Researcher: The target is small ribosomal subunit protein bS6: MRRYEMMIIVTDTLEEEAAVAAFDRAKDILAQQGGTLLDEAWWGRRKLAYEINKRDFGYYGVLDFEGTSEAVAELERLLKISDDIVRFKTVRPEIRVRASA

The starting antibody Fv, numbered sequentially along each chain, is: VH: EVQLVESGGGLVQPGRSLRLSCTASGFTLSNWTIDWVRQAPGKGLEWVAEIQNIGAGHHTEYAESVKGRFTISRDDSKSIVYLQMNSLRTEDTALYYCTRISRFYIDKETVKAMSVWGKGTTVTVSS VL: DIQMTQSPSSVSASVGDRVTITCRASQSISSYLNWYQQKPGKAPKLLIYKASNLRSGVPSRFSGSGSGTDFTLTISSLQPEDFASYFCQQTYSYPWTFGGGTKVEME

Computed backbone of the complex, before any changes:
Amino acid sequence: MRRYEMMIIVTDTLEEEAAVAAFDRAKDILAQQGGTLLDEAWWGRRKLAYEINKRDFGYYGVLDFEGTSEAVAELERLLKISDDIVRFKTVRPEIRVRASA
Amino acid sequence: EVQLVESGGGLVQPGRSLRLSCTASGFTLSNWTIDWVRQAPGKGLEWVAEIQNIGAGHHTEYAESVKGRFTISRDDSKSIVYLQMNSLRTEDTALYYCTRISRFYIDKETVKAMSVWGKGTTVTVSS
Amino acid sequence: DIQMTQSPSSVSASVGDRVTITCRASQSISSYLNWYQQKPGKAPKLLIYKASNLRSGVPSRFSGSGSGTDFTLTISSLQPEDFASYFCQQTYSYPWTFGGGTKVEME
Repeated sequence: MRRYEMMIIVTDTLEEEAAVAAFDRAKDILAQQGGTLLDEAWWGRRKLAYEINKRDFGYYGVLDFEGTSEAVAELERLLKISDDIVRFKTVRPEIRVRASA
Repeated sequence: EVQLVESGGGLVQPGRSLRLSCTASGFTLSNWTIDWVRQAPGKGLEWVAEIQNIGAGHHTEYAESVKGRFTISRDDSKSIVYLQMNSLRTEDTALYYCTRISRFYIDKETVKAMSVWGKGTTVTVSS
Repeated sequence: DIQMTQSPSSVSASVGDRVTITCRASQSISSYLNWYQQKPGKAPKLLIYKASNLRSGVPSRFSGSGSGTDFTLTISSLQPEDFASYFCQQTYSYPWTFGGGTKVEME
């Protein structure tokens, strides 16, 4: 079990209720894979900051959770094939700080 | 692993300045809103300031008691949030916490809560 | 500004007791009310958000209720680790404001 953060962008062609349902499906998949949701930030519809075009919009949500690497891989696989998911990005909190010898 | 660590506190005379830092680790700071909350010795909690995540220009909010004297800012590339405190007064003496703000979606509403807290840094303003 | 009035200011209780803490807002805040626990020398910890939703990992002996102006935190059977101060907080409108706290201490 390791801690992960995943940002998910859902297409703005949906109404918010449908976009939240897509975000909730990601939570359900995580739970089915034995993961534990610890925190979240649902931002709703907002302007995309990516290379954009400034006028592009999407629904943003952030998940903070624990899971196995296998659980994350399966979640990512399902998100990749979903028509409603514009983008996602998973990060594993870095544990790098060590005192130099 | 998700941590907020405050620093920059100390003993200063009234009218002087301090800058507090809140160093975030274990999460992507740019995805989250950060607030400062203070607690005077033996007293309750007082909200001080907020800076929202990226997007609408890092919108900020301030308590009336600090407006015009304190400035909250962020450098997401360094994973740090700052609280610049100018014209300090004795009533600013407190333990200063930074907090990460959750946005829970419940019953078609977004609810904010302070889900992660640092250990705080002490500011003492005394002659 | 919305004032949050918390009562009682302190409670002496024994392990196994039921403890009830109340929080009253000076105007309606709908259900935008959070509860925090703070142990001596430690930072606050989020227990409950939006009046009644338990944070992940919070024991089920904690519960919250209320809407509008009157809110309640209940500990159904006090445990040794529950001796702490408890604060309510509204997030209905800026500035966010906290109750004055309730200290739950061993009798």

Modeller: None of these binders has been made or tested, so every structure and binding effect is a prediction.

Researcher: The first trial is heavy-chain N31D. Asn31 hydrogen-bonds to target Glu5, rests against Val62 and bonds to Trp43 through its backbone. What happens?

Modeller: The variant is inferior by the score. Asp31 gains a hydrogen bond to target Tyr60, but both it and heavy-chain Trp32 stop bonding to Glu5. Repulsion between the neighboring acids is the likely cause.

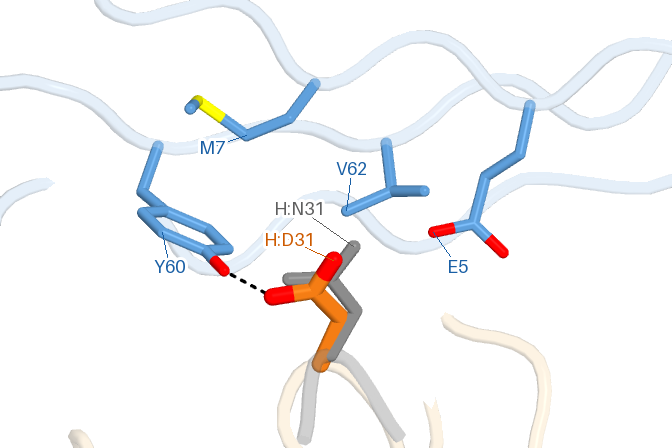
Heavy-chain N31D, old side chain gray and new orange, with target Glu5, Met7, Tyr60 and Val62 in blue. The close-ups each come from a single predicted structure, whose polar contacts are dashed; the text follows the consensus of the predictions, so the two can differ.

Researcher: What about heavy-chain N53H, where asparagine lies against target Trp43?

Modeller: It is computed to be favorable and becomes the baseline. His53 keeps that contact, and heavy-chain Tyr105 now reaches target Glu16. A small aromatic ring may fit the tryptophan better than an amide does.

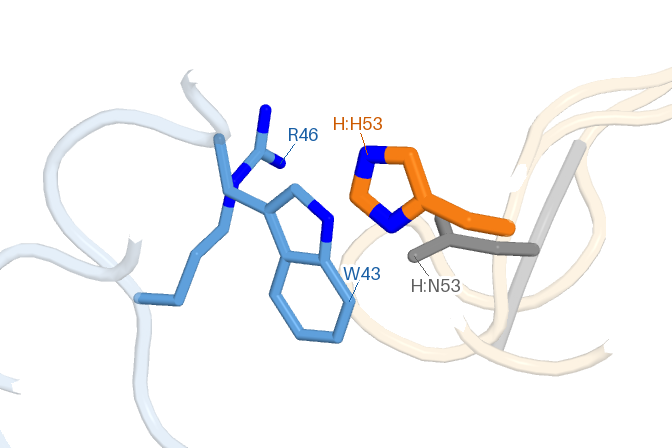
Heavy-chain N53H beside target Trp43 and Arg46.

Researcher: Heavy-chain Arg100, in CDR-H3, sits near target Arg3 and forms salt bridges with Asp39 and Asp64. How does R100Y fare?

Modeller: It is far inferior by the score, and the binder cannot be placed reliably. Neutral tyrosine presumably cannot replace a positive charge facing two acids.

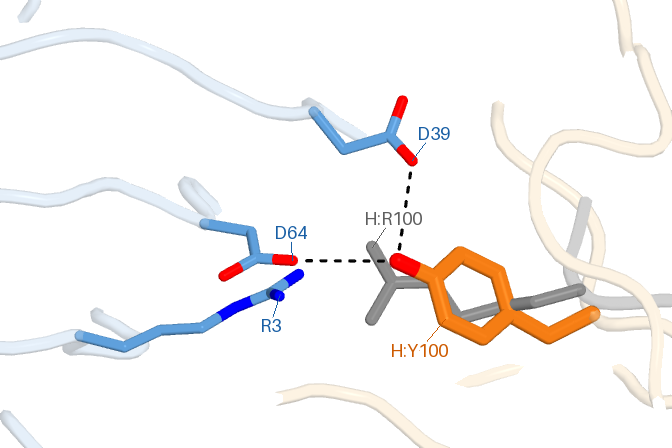
Heavy-chain R100Y with target Arg3, Asp39 and Asp64.

Researcher: And heavy-chain Y105W? The tyrosine touches target Glu16, Val20 and Trp42.

Modeller: That substitution is computed to be unfavorable. Tryptophan meets the same residues, so the contacts do not explain the loss.

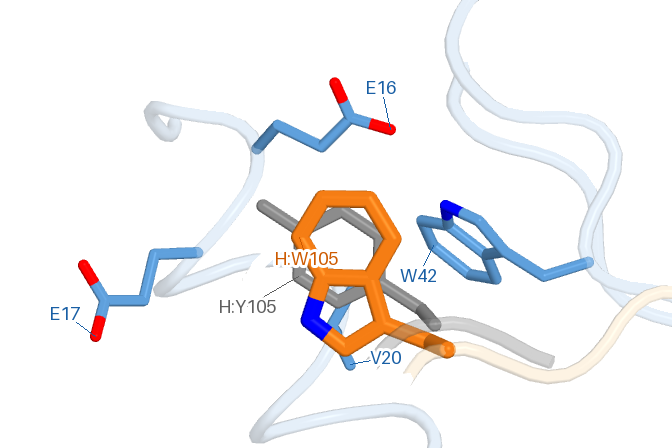
Heavy-chain Y105W among target Glu16, Glu17, Val20 and Trp42.

Researcher: Heavy-chain His53 leans on target Trp43. What does H53W do?

Modeller: It is inferior to the baseline by the score. Trp53 adds contacts with target Arg46 and Tyr60, but heavy-chain Asn31 and Trp32 lose their packing against target Trp43 and Asp64, respectively. The larger ring may unsettle its neighbors.

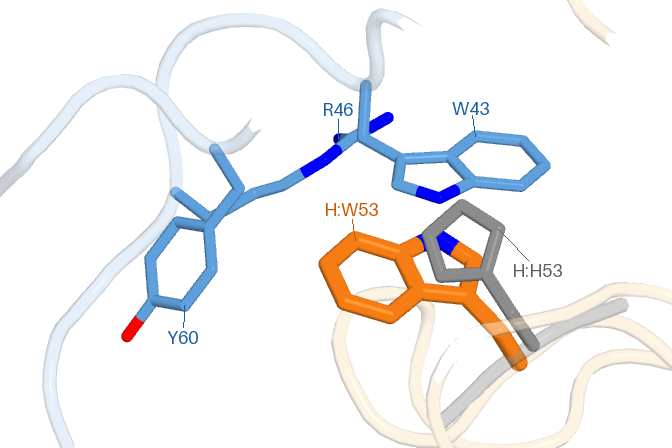
Heavy-chain H53W with target Trp43, Arg46 and Tyr60.

Researcher: Heavy-chain Gly55, in CDR-H2, only grazes target Trp43, Arg46 and Leu48. What comes of G55M?

Modeller: It is computed to be strongly unfavorable. Methionine lies against target Arg46 and Tyr60, and hydrogen bonds appear elsewhere, but CDR-H3 loses packing against target Glu16 and Glu17. Accommodating the side chain may shift the binder.

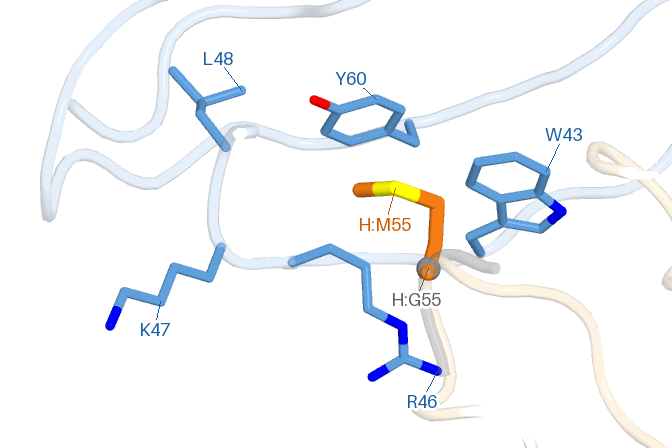
Heavy-chain G55M near target Trp43, Arg46, Leu48 and Tyr60.

Researcher: How about heavy-chain H53L, replacing the histidine against target Trp43?

Modeller: By the score, leucine is inferior. It still touches Trp43, but heavy-chain Tyr105 loses target Glu16 while gaining a backbone hydrogen bond to Glu40. A branched aliphatic group may match the tryptophan less well than a compact ring.

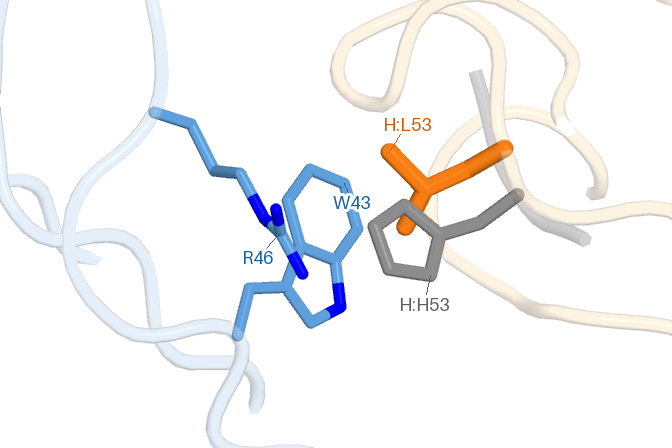
Heavy-chain H53L beside target Trp43 and Arg46.

Researcher: And heavy-chain G55T, at the glycine that skims target Trp43, Arg46 and Leu48?

Modeller: This is computed to be unfavorable. Threonine only brushes target Arg46 and Lys47, and packing against Glu16 and Glu17 is lost again. Both replacements suggest that the loop benefits from glycine's small size or flexibility.

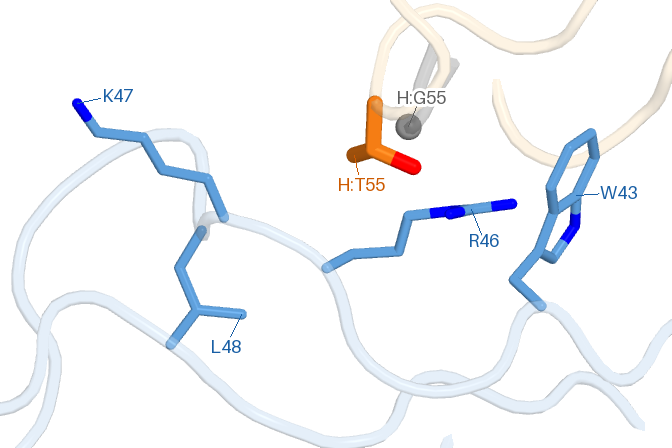
Heavy-chain G55T near target Trp43, Arg46, Lys47 and Leu48.

Researcher: Heavy-chain H53S puts serine where histidine meets target Trp43. What is the result?

Modeller: It is inferior by the score, so His53 stays. Serine keeps the contact, and heavy-chain Ala56 and Arg103 join it on Trp43, while heavy-chain Asn31 stops packing there. Serine probably offers too little surface to replace the ring.

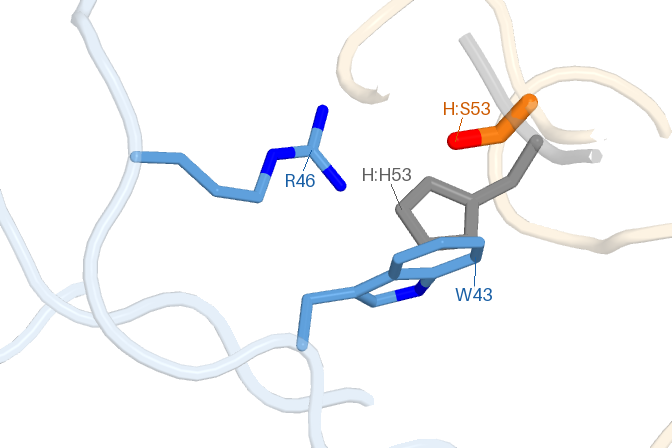
Heavy-chain H53S with target Trp43 and Arg46.

Researcher: Heavy-chain Phe27, in CDR-H1, makes only glancing contact with target Glu5 and Pro93. What about F27Y?

Modeller: The added hydroxyl is computed to be unfavorable. Tyrosine makes the same marginal contacts, which leaves the reason unclear.

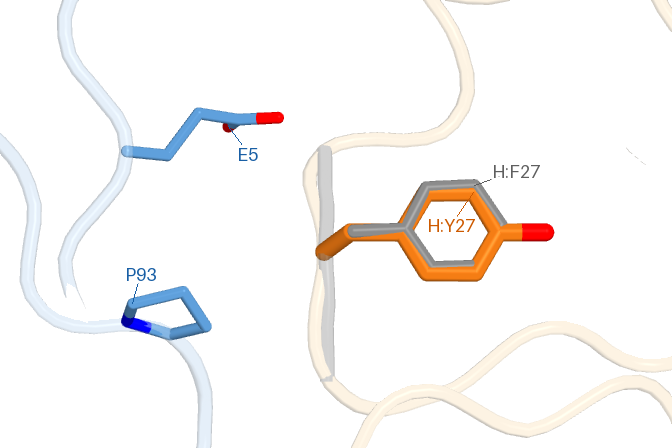
Heavy-chain F27Y near target Glu5 and Pro93.

Researcher: Heavy-chain Ser115 hydrogen-bonds to target Asp39. How does S115D compare?

Modeller: It is far inferior by the score, with no dependable model of the complex. Replacing a hydrogen-bond donor with an acid likely sets up repulsion with Asp39.

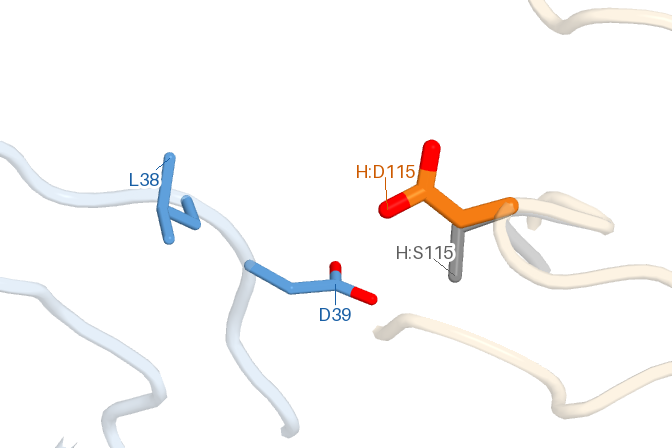
Heavy-chain S115D, overlaid on the baseline pose, with target Leu38 and Asp39.

Researcher: What of heavy-chain R100N, at the arginine bridging target Asp39 and Asp64?

Modeller: It is computed to be highly unfavorable, and the binding geometry is uncertain. Asparagine is polar, but being short and uncharged, it probably cannot satisfy both acids.

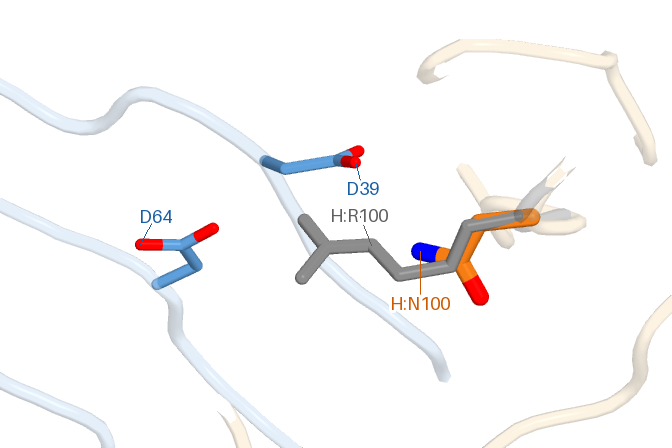
Heavy-chain R100N, overlaid on the baseline pose, with target Asp39 and Asp64.

Researcher: In the baseline, heavy-chain Asn31 hydrogen-bonds to target Glu5 and Trp43 and lies against Trp43 and Val62. What does N31K give?

Modeller: A variant far inferior by the score, even though lysine forms a salt bridge with Glu5 and adds contact with target Met7. Partly burying a charge among Met7, Trp43 and Val62 may cost more than the bridge returns.

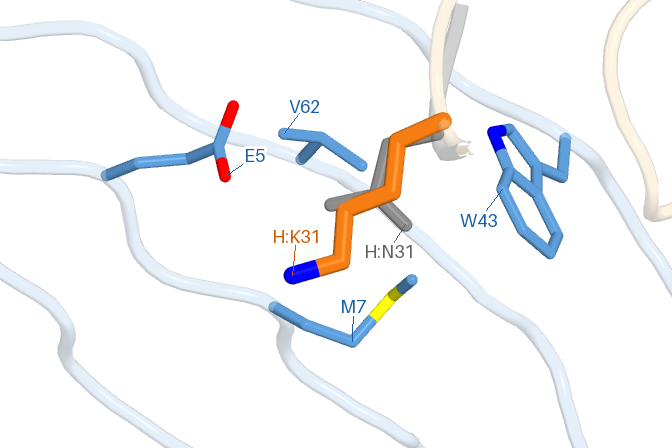
Heavy-chain N31K among target Glu5, Met7, Trp43 and Val62.

Researcher: Heavy-chain Thr110, in CDR-H3, scarcely reaches target Trp42. What happens with T110I?

Modeller: It is superior by the score and joins His53 in the baseline. Isoleucine settles against Trp42, plausibly because its larger, nonpolar side chain covers the ring better.

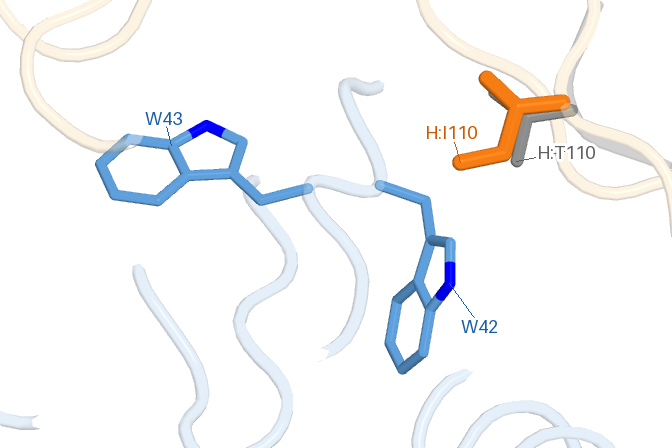
Heavy-chain T110I beside target Trp42 and Trp43.

Researcher: And heavy-chain R100H, where arginine pairs with target Asp39 and Asp64?

Modeller: That is computed to be strongly unfavorable, and no trustworthy pose emerges. Histidine is shorter and mostly uncharged at neutral pH, so it likely loses the salt bridges too.

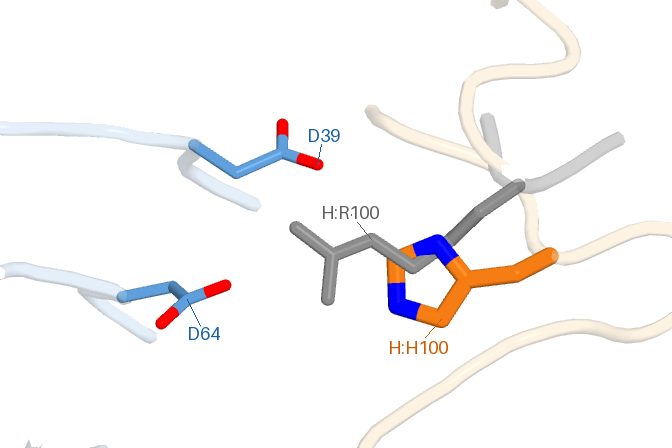
Heavy-chain R100H with target Asp39 and Asp64.

Researcher: Heavy-chain Lys108 rests on target Glu17 and forms a salt bridge with it. How does K108G fare?

Modeller: It is about level by the score, and the baseline keeps lysine. Glycine hardly contacts Glu17, which suggests that this bridge contributes little overall.

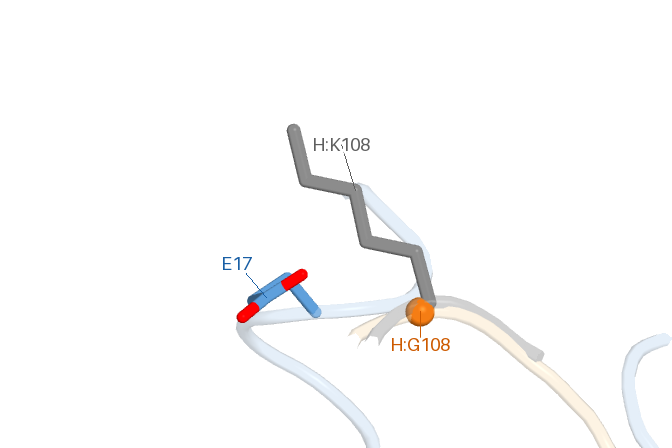
Heavy-chain K108G near target Glu17.

Researcher: What about heavy-chain N31W, at the asparagine contacting target Glu5, Trp43 and Val62?

Modeller: It is computed to be favorable and is carried forward. Trp31 gives up the hydrogen bond to Glu5, keeps the backbone bond to Trp43, and spreads across target Glu5, Met6, Met7, Trp43, Val62 and Val91. This largely nonpolar patch seems to suit a broad, neutral ring better than a charge of either sign.

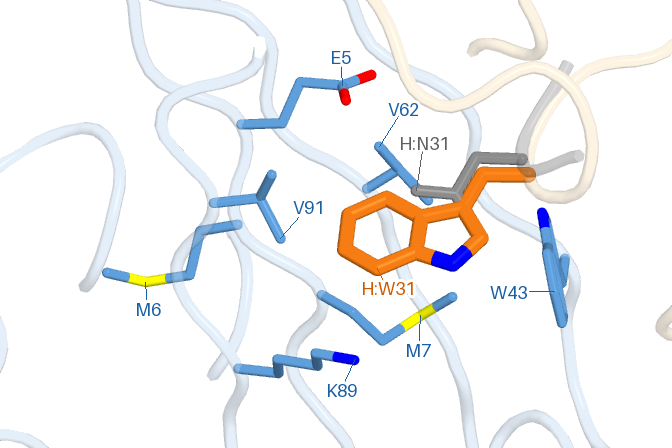
Heavy-chain N31W among target Glu5, Met6, Met7, Trp43, Val62 and Val91.

Researcher: Which design ranks highest overall?

Modeller: The one with heavy-chain N31W, N53H and T110I. It is far superior to the start by the score, and its interface is predicted with confidence: VH: EVQLVESGGGLVQPGRSLRLSCTASGFTLSWWTIDWVRQAPGKGLEWVAEIQHIGAGHHTEYAESVKGRFTISRDDSKSIVYLQMNSLRTEDTALYYCTRISRFYIDKEIVKAMSVWGKGTTVTVSS VL: DIQMTQSPSSVSASVGDRVTITCRASQSISSYLNWYQQKPGKAPKLLIYKASNLRSGVPSRFSGSGSGTDFTLTISSLQPEDFASYFCQQTYSYPWTFGGGTKVEME

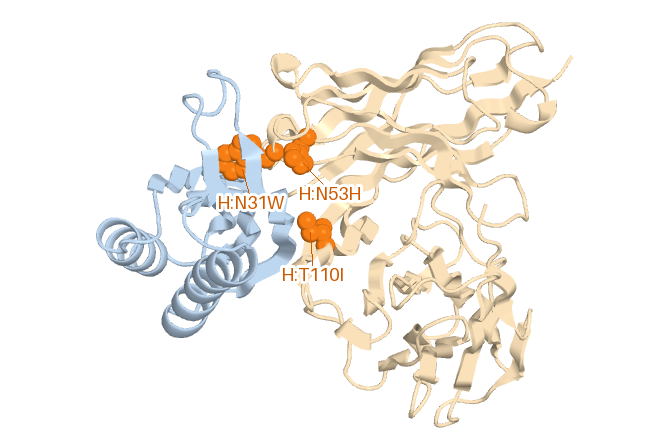
The whole final complex, target pale blue and binder pale orange, with side chains that differ from the start as orange spheres.

Researcher: What does this target want from a binder?

Modeller: The predictions favor an interface carried by the heavy chain. They favor heavy-chain Arg100 facing target Asp39 and Asp64, with a neutral hydrogen-bond donor, heavy-chain Ser115, beside Asp39. They also favor well-matched packing on the target's strands: heavy-chain Trp31 on the patch around Met7 and Val62, heavy-chain His53 on Trp43, and heavy-chain Ile110 on Trp42. Heavy-chain Thr28, Trp32, Ser102 and Arg103 supply modelled hydrogen bonds, though no trial varies them.

On the heavy chain, the predictions argue against removing Arg100, placing an acid at 115, putting a charge at 31 or enlarging Gly55. They prefer Phe27 to tyrosine and Tyr105 to tryptophan, while Lys108 appears dispensable. An added contact or salt bridge does not by itself improve predicted binding, since the side chain also has to suit its surroundings.